Researcher: An exposed leucine sits among acidic residues on a strand of our target, an archaeal zinc-finger protein. We start from a helical minibinder of 86 residues.

Target: MDNIEAGCPACSPEEPVPHTILKDAEEMLLQCDECGSIHRQKKETKEKEVPVRVIISKDEESFHRTVMLSGRIEAGEELLVDDEVTGEANLVEVTSIEVGDKRKASADARDIKTIWARATDEVTVKIAVNYRETTDSIEMKVPGDREYVVGDKITVNNKNVNIVRIKIRDGGFKSRKGSKVLAKYIKRIYCQPGVLEPRRISRTGGRVVVKKRESVWSLKSGKES

Starting binder: NEEEREELKKQLEIFERVVKKYEKELERSKFPKRLRRILGILLKQAKRIFKDDNNDQDYEVRVRRIKRIIKKILKELKRYRRRRRR

A model of the two together, with the target as the first chain:
């Protein structure tokens, strides 16, 4: 009895169910044993998975895993790398592919010596908060797909801060309000406190009256003392 | 080739429906926290492939990547079901 398990477009596209092979040619004609629908499927040439070494950078450390892969792998592609022994899983973004002694943007898994990748499922973002006289540096672990927007208010250590600009990994800054960046591409977020507390600016002669010809205003900002 | 492009577009539409089914299943089911996170990440990545702002990727690349994502989702679900039966 010629049966295979396959997805059925009519009743079970996501889980394989038994099918009867009605015709076995370059395109197979299959009948679903569950619903009776008939559909064609190209005879799949099975590409065998091969073990590929993946070197993963995470939080300034690196480790490697062997991943079973088939087909073409590309830089920028994300792979879920699983280790059944530890139970750990990491989503990684391919940064470069080593074929022989060269680095390439894409290659078939069979030709790959090493994949270099960076963990992106959870990343550590570095946040610099500029309080006029000091700068705090804070690290937060966030999902790699968390979106940050220049100009948005965020909460860091129970304080509201405004994003002023974002430094991109391997790139420049995003400074225009409304610019969006995913955490996995961020090298550092630069922020200011949302408001310096709006207690009254000191009243001891705090108003500056400009009487000179070329007027220059200066307003002493409320500085914490 | 236009015929090839249209076939790839049809495949993407089918895969989008499959991903939407998994999304609804994730919302209904009480998966362990770690599995929910992994499936959530994979589903979000699939959705980005379907949206593809400014068509920065060609359809062949998009289909290849989405197939890998769906295969991984199915593998994780199969692994989870196997562990529950033990």
């Amino acid at each position: 009895m010629d049966n295979i398990e396959a997805g059925c477009p009519a009743c079970s596209p996501e889980e394989p169910v038994p099918h009867t092979i009605l015709k076995d040619a370059e395109e197979m004609l299959l009948q679903c044993d569950e619903c009776g629908s008939i559909h064609r499927q190209k005879k799949e040439t099975k590409e065998k998975e091969v073990p590929v070494r993946v070197i993963i950078s995470k939080d300034e450390e690196s480790f490697h895993r062997t991943v079973m892969l088939s087909g073409r792998i590309e830089a920028g592609e994300e792979l879920l790398v699983d280790d059944e022994v530890t139970g750990e899983a990491n989503l990684v973004e391919v940064t470069s592919i080593e074929v022989g002694d060269k680095r390439k943007a894409s290659a078939d898994a069979r030709d790959i010596k090493t994949i270099w990748a960076r963990a992106t499922d959870e990343v550590t973002v570095k946040i610099a908060v500029n309080y006029r006289e000091t700068t705090d540096s804070i690290e937060m672990k966030v999902p790699g797909d968390r979106e940050y927007v220049v100009g948005d208010k965020i909460t860091v250590n129970n304080k509201n801060v405004n994003i002023v600009r974002i430094k991109i990994r391997d790139g420049g800054f995003k400074s225009r309000k409304g610019s969006k960046v995913l955490a996995k591409y961020i090298k550092r977020i630069y922020c200011q406190p949302g408001v310096l507390e709006p207690r009254r600016i000191s009243r001891t002669g705090g108003r500056v009256v400009v009487k000179k010809r070329e007027s220059v205003w200066s307003l002493k900002s409320g500085k914490e003392s | 080739n236009e015929e090839e492009r249209e076939e790839l577009k049809k495949q993407l539409e089918i895969f989008e429906r499959v991903v939407k089914k998994y999304e609804k299943e994730l919302e209904r089911s009480k998966f362990p926290k770690r599995l929910r996170r992994i499936l959530g990440i994979l589903l979000k990545q699939a959705k980005r492939i379907f949206k593809d702002d400014n068509n920065d990727q060609d359809y062949e690349v998009r289909v290849r990547r989405i197939k890998r994502i769906i295969k991984k989702i199915l593998k994780e679900l199969k692994r989870y079901r196997r562990r529950r039966r033990r």

Modeller: That leucine is target L80, and the binder's second and third helices lie across the surrounding strands. Every structure and outcome here is computed, and none reflects a measured affinity. Each variant is compared with the incumbent, the best design so far.

Researcher: Binder K44, on helix 2, forms a salt bridge with target D145. What does K44L do?

Modeller: It is predicted to diminish binding. The variant has no reliable pose, so losing the charge pair is only a plausible cause.

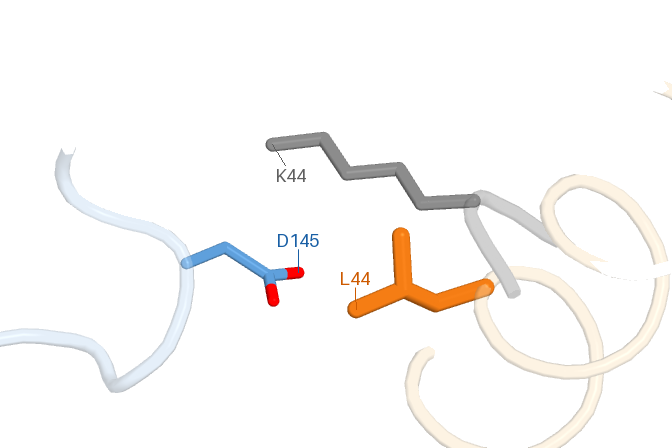
Binder K44L near target D145, with the old side chain gray, the new one orange and target residues blue. Each close-up shows one of several predicted models, with close polar atoms joined by dashes; the text follows the consensus of the predictions, so the two can differ.

Researcher: Binder K72, on helix 3, rests against target L80. And K72R?

Modeller: This ranks higher and becomes the incumbent. Arginine keeps that contact, hydrogen-bonds to the L80 backbone and pairs with target D82, probably because its broad guanidinium group can serve several partners. The pose also shifts, bringing helix 1 against target P9, A10 and S37, which may contribute.

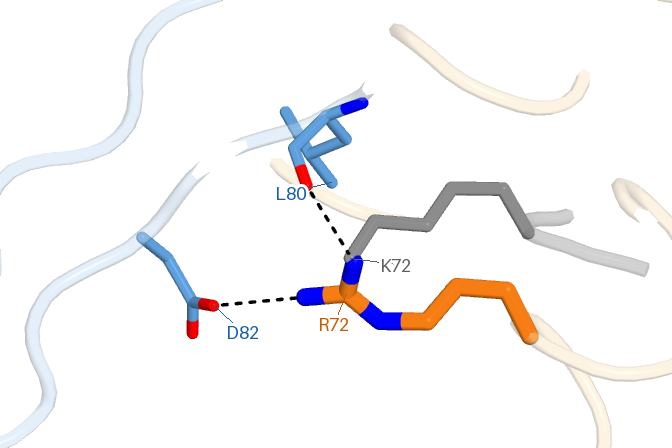
K72R with target L80 and D82.

Researcher: Binder R68, on helix 3, hydrogen-bonds to the backbone of target S70 and R72 and pairs with target E77. How about R68K?

Modeller: Affinity is expected to fall, and no dependable pose emerges. Lysine keeps the charge but probably cannot reproduce arginine's spread of hydrogen bonds.

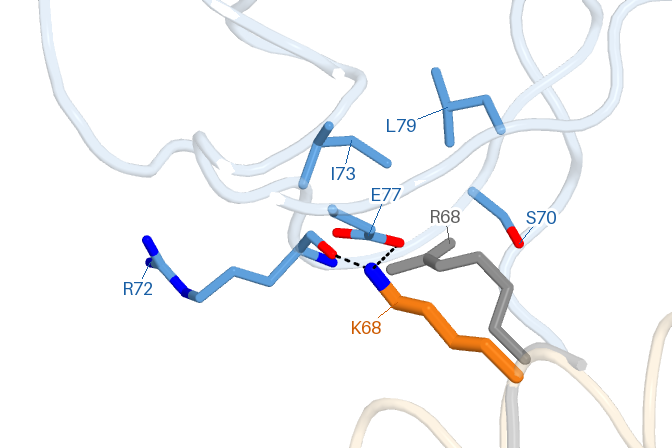
R68K with target S70, R72, I73, E77 and L79.

Researcher: On helix 1, binder E7 forms a salt bridge with target R40. What about E7L?

Modeller: It ranks about level, so the incumbent stays. Leucine finds no lasting partner and helix 1 leaves target P9 and A10, suggesting these contacts add little.

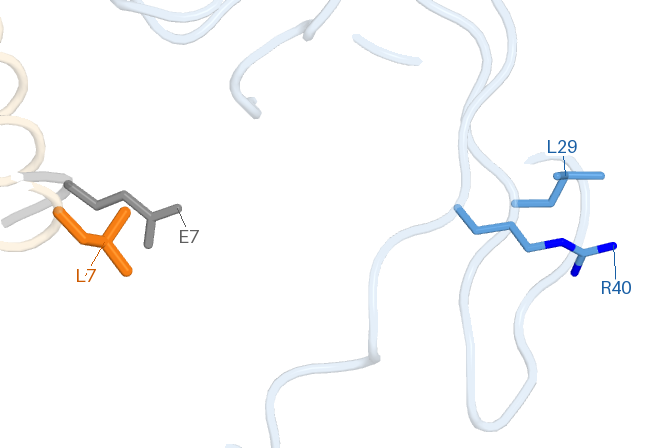
E7L with target L29 and R40.

Researcher: And E7W, replacing that same bridging glutamate with an aromatic ring?

Modeller: Predicted binding is essentially unchanged. Tryptophan makes no steady contact, and helix 1 loses target P9, A10 and S37. Extra bulk apparently has nothing to grip here.

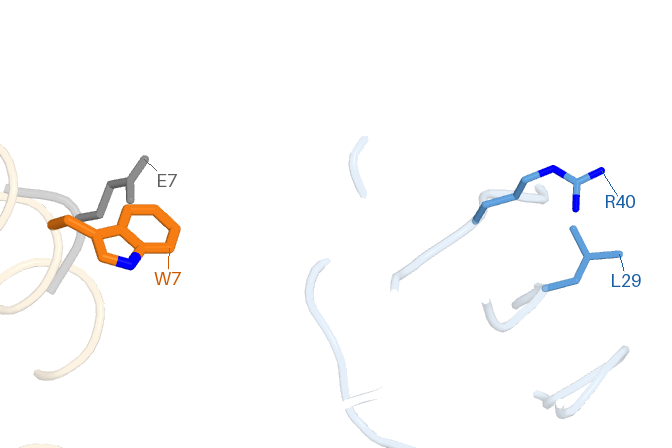
E7W with target L29 and R40.

Researcher: Back at binder K44, which pairs with target D145, what does K44I do?

Modeller: It is expected to reduce affinity. Isoleucine makes no stable target contact, and binder R72 loses its backbone hydrogen bond, among other changes. With both leucine and isoleucine ranking lower, the position seems to prefer lysine's charge or reach.

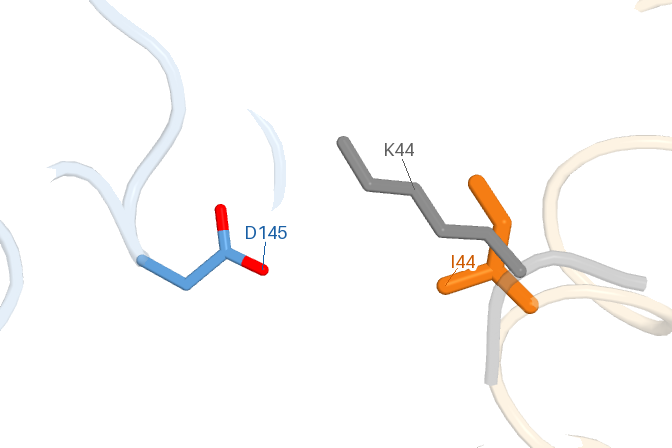
K44I with target D145.

Researcher: Binder L77, on helix 3, has no consistent target contact. What follows from L77N?

Modeller: The variant ranks lower. Asparagine finds no partner either, while the pose shifts and helix 1 contacts drop away. Direct contacts don't explain this; leucine may support the binder's own fold.

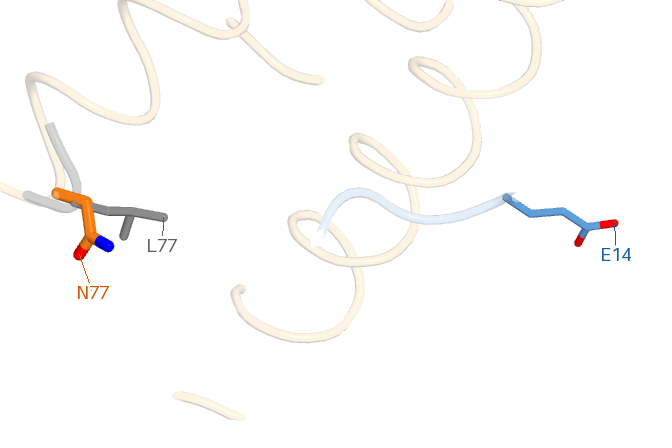
L77N with target E14.

Researcher: Binder R65, on helix 3, pairs with target E74 and leans on E77. How does R65Q fare?

Modeller: The mutation is predicted to diminish binding and leaves the pose uncertain. Neutral glutamine presumably complements these glutamates less well.

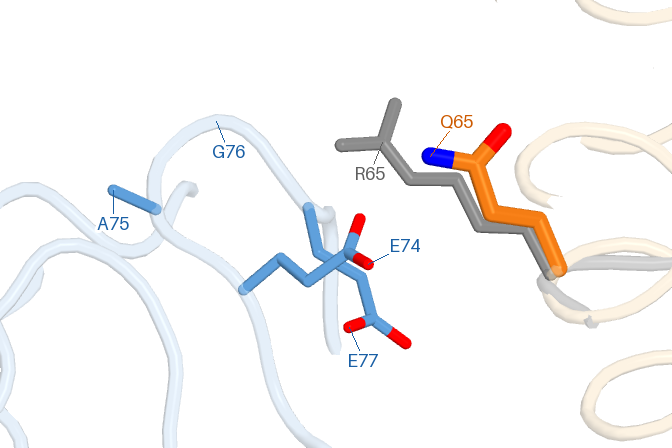
R65Q, laid onto the earlier design's pose, with target E74, A75, G76 and E77.

Researcher: Binder Q11, on helix 1, only grazes target I38. What about Q11R?

Modeller: It ranks lower, with no trustworthy pose. So faint an original contact offers little explanation.

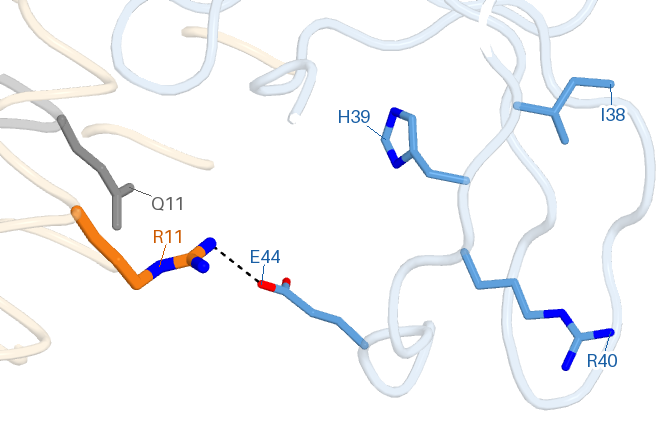
Q11R with target I38, H39, R40 and E44.

Researcher: Binder R64, on helix 3, lies against target R72 and forms a salt bridge with E74. And R64A?

Modeller: This is expected to reduce affinity sharply, and the binder cannot be placed with confidence. Alanine lacks both the charge and the long contact surface, and either loss could matter.

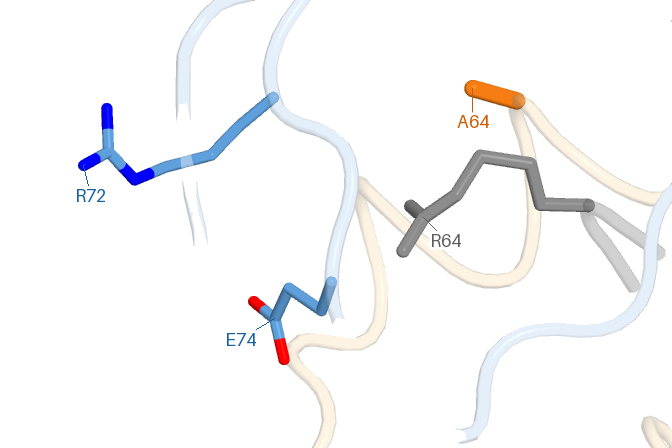
R64A with target R72 and E74.

Researcher: What if E7N replaces binder E7, the partner of target R40, with a neutral polar residue?

Modeller: The ranking hardly moves. Asparagine holds no steady contact, and binder I14 and V61 lose theirs. As with leucine and tryptophan, the salt bridge looks dispensable.

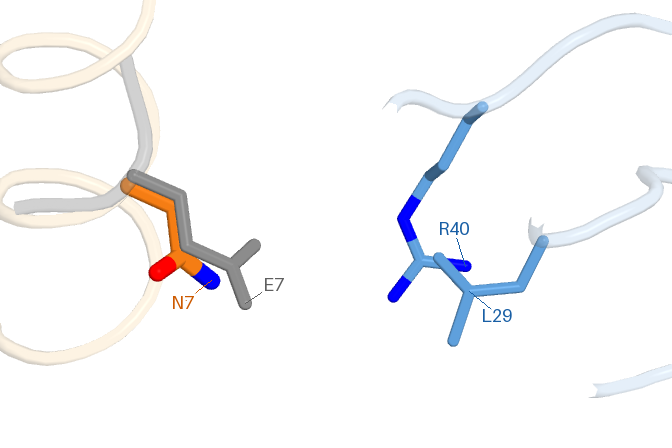
E7N with target L29 and R40.

Researcher: In the incumbent, binder R34 on helix 2 pairs with target D82. What does R34Q do?

Modeller: Expected affinity stays about the same, so R34 remains. Glutamine hydrogen-bonds to the backbone of target G87 and binder I38 meets target A89, while helix 1 loses contacts. The gains may offset the losses.

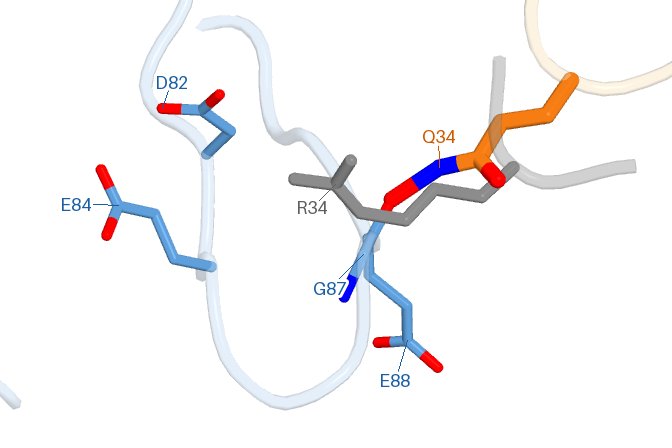
R34Q with target D82, E84, G87 and E88.

Researcher: Binder V18, on helix 1, touches target A10. How about V18M?

Modeller: It is predicted to boost binding and joins K72R in the incumbent. Methionine reaches target P16, the pose shifts, and binder L74 meets target E5. Binder R48 also moves away from the like charge of target K184. Either the longer hydrophobic side chain or the repositioning could be responsible.

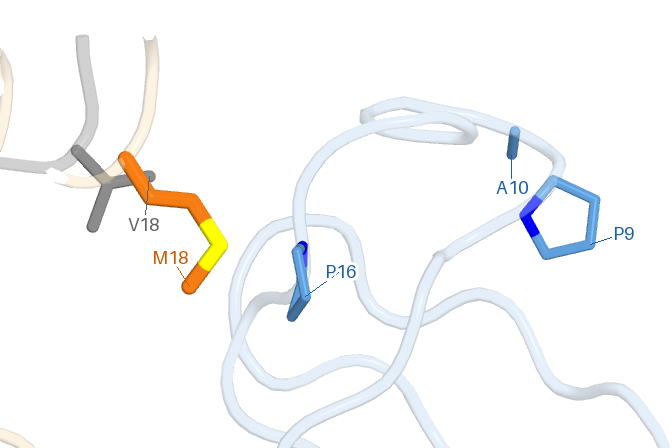
V18M with target P9, A10 and P16.

Researcher: Binder Q45, on helix 2, hydrogen-bonds to the backbone of target E78 and touches L91. And Q45I?

Modeller: It ranks far higher and is carried forward. Isoleucine nestles against target E78, L79 and L91, while binder R37, I41 and K44 gain contacts with target A89, N90 and L91, respectively. Covering this hydrophobic patch seems to outweigh losing both the hydrogen bond and binder R65's salt bridge to target E74.

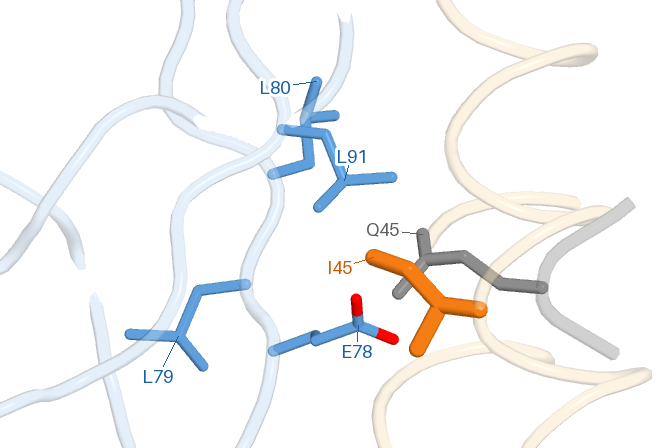
Q45I with target E78, L79, L80 and L91.

Researcher: Binder K71, on helix 3, just brushes target E49. What about K71R?

Modeller: Predicted binding barely changes, so K71 stays. Arginine only skims target E5 and K46, and binder V61 loses contact with target E74. Arginine likely offers little without a well-placed partner.

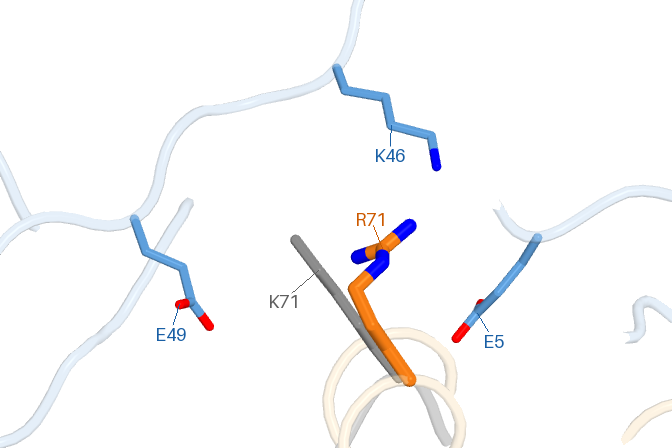
K71R with target E5, K46 and E49.

Researcher: Which design comes out best?

Modeller: The one carrying V18M, Q45I and K72R. It ranks far higher than the start, and its interface is predicted with confidence.

Final binder: NEEEREELKKQLEIFERMVKKYEKELERSKFPKRLRRILGILLKIAKRIFKDDNNDQDYEVRVRRIKRIIKRILKELKRYRRRRRR

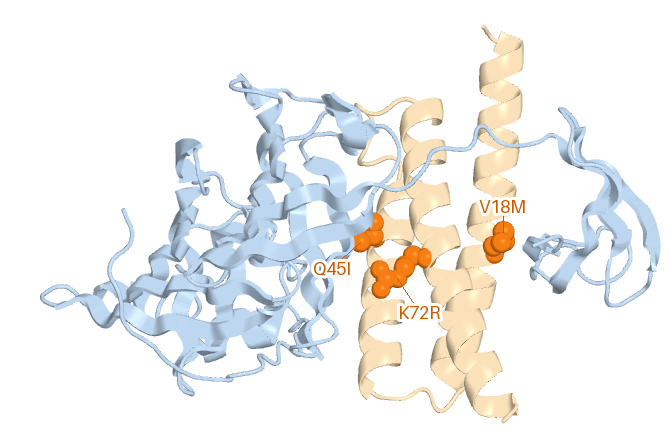
The final complex, with the target pale blue, the binder pale orange and side chains that differ from the start as orange spheres.

Researcher: So what does this target want from a binder?

Modeller: The predictions favor a hydrophobic center ringed by positive charge. Binder I41, L42 and especially I45 cover the patch around target L79, L80 and L91. On helix 3, binder R64 and R68 combine backbone hydrogen bonds with salt bridges to target E74 and E77, and arginine beats lysine at binder position 72, beside target L80 and D82. Binder R37, R48 and R79 also meet acidic partners, though no variant tests them.

Binder K44 and R65 are worth keeping, although they finish with packing contacts rather than their original salt bridges. Methionine is favored at 18, though it is not among the final design's steady contacts, while positions 7, 34 and 71 tolerate the mutations tried. The predictions advise against truncating R64, using lysine at 68 or glutamine at 65, and placing leucine or isoleucine at 44, arginine at 11 or asparagine at 77.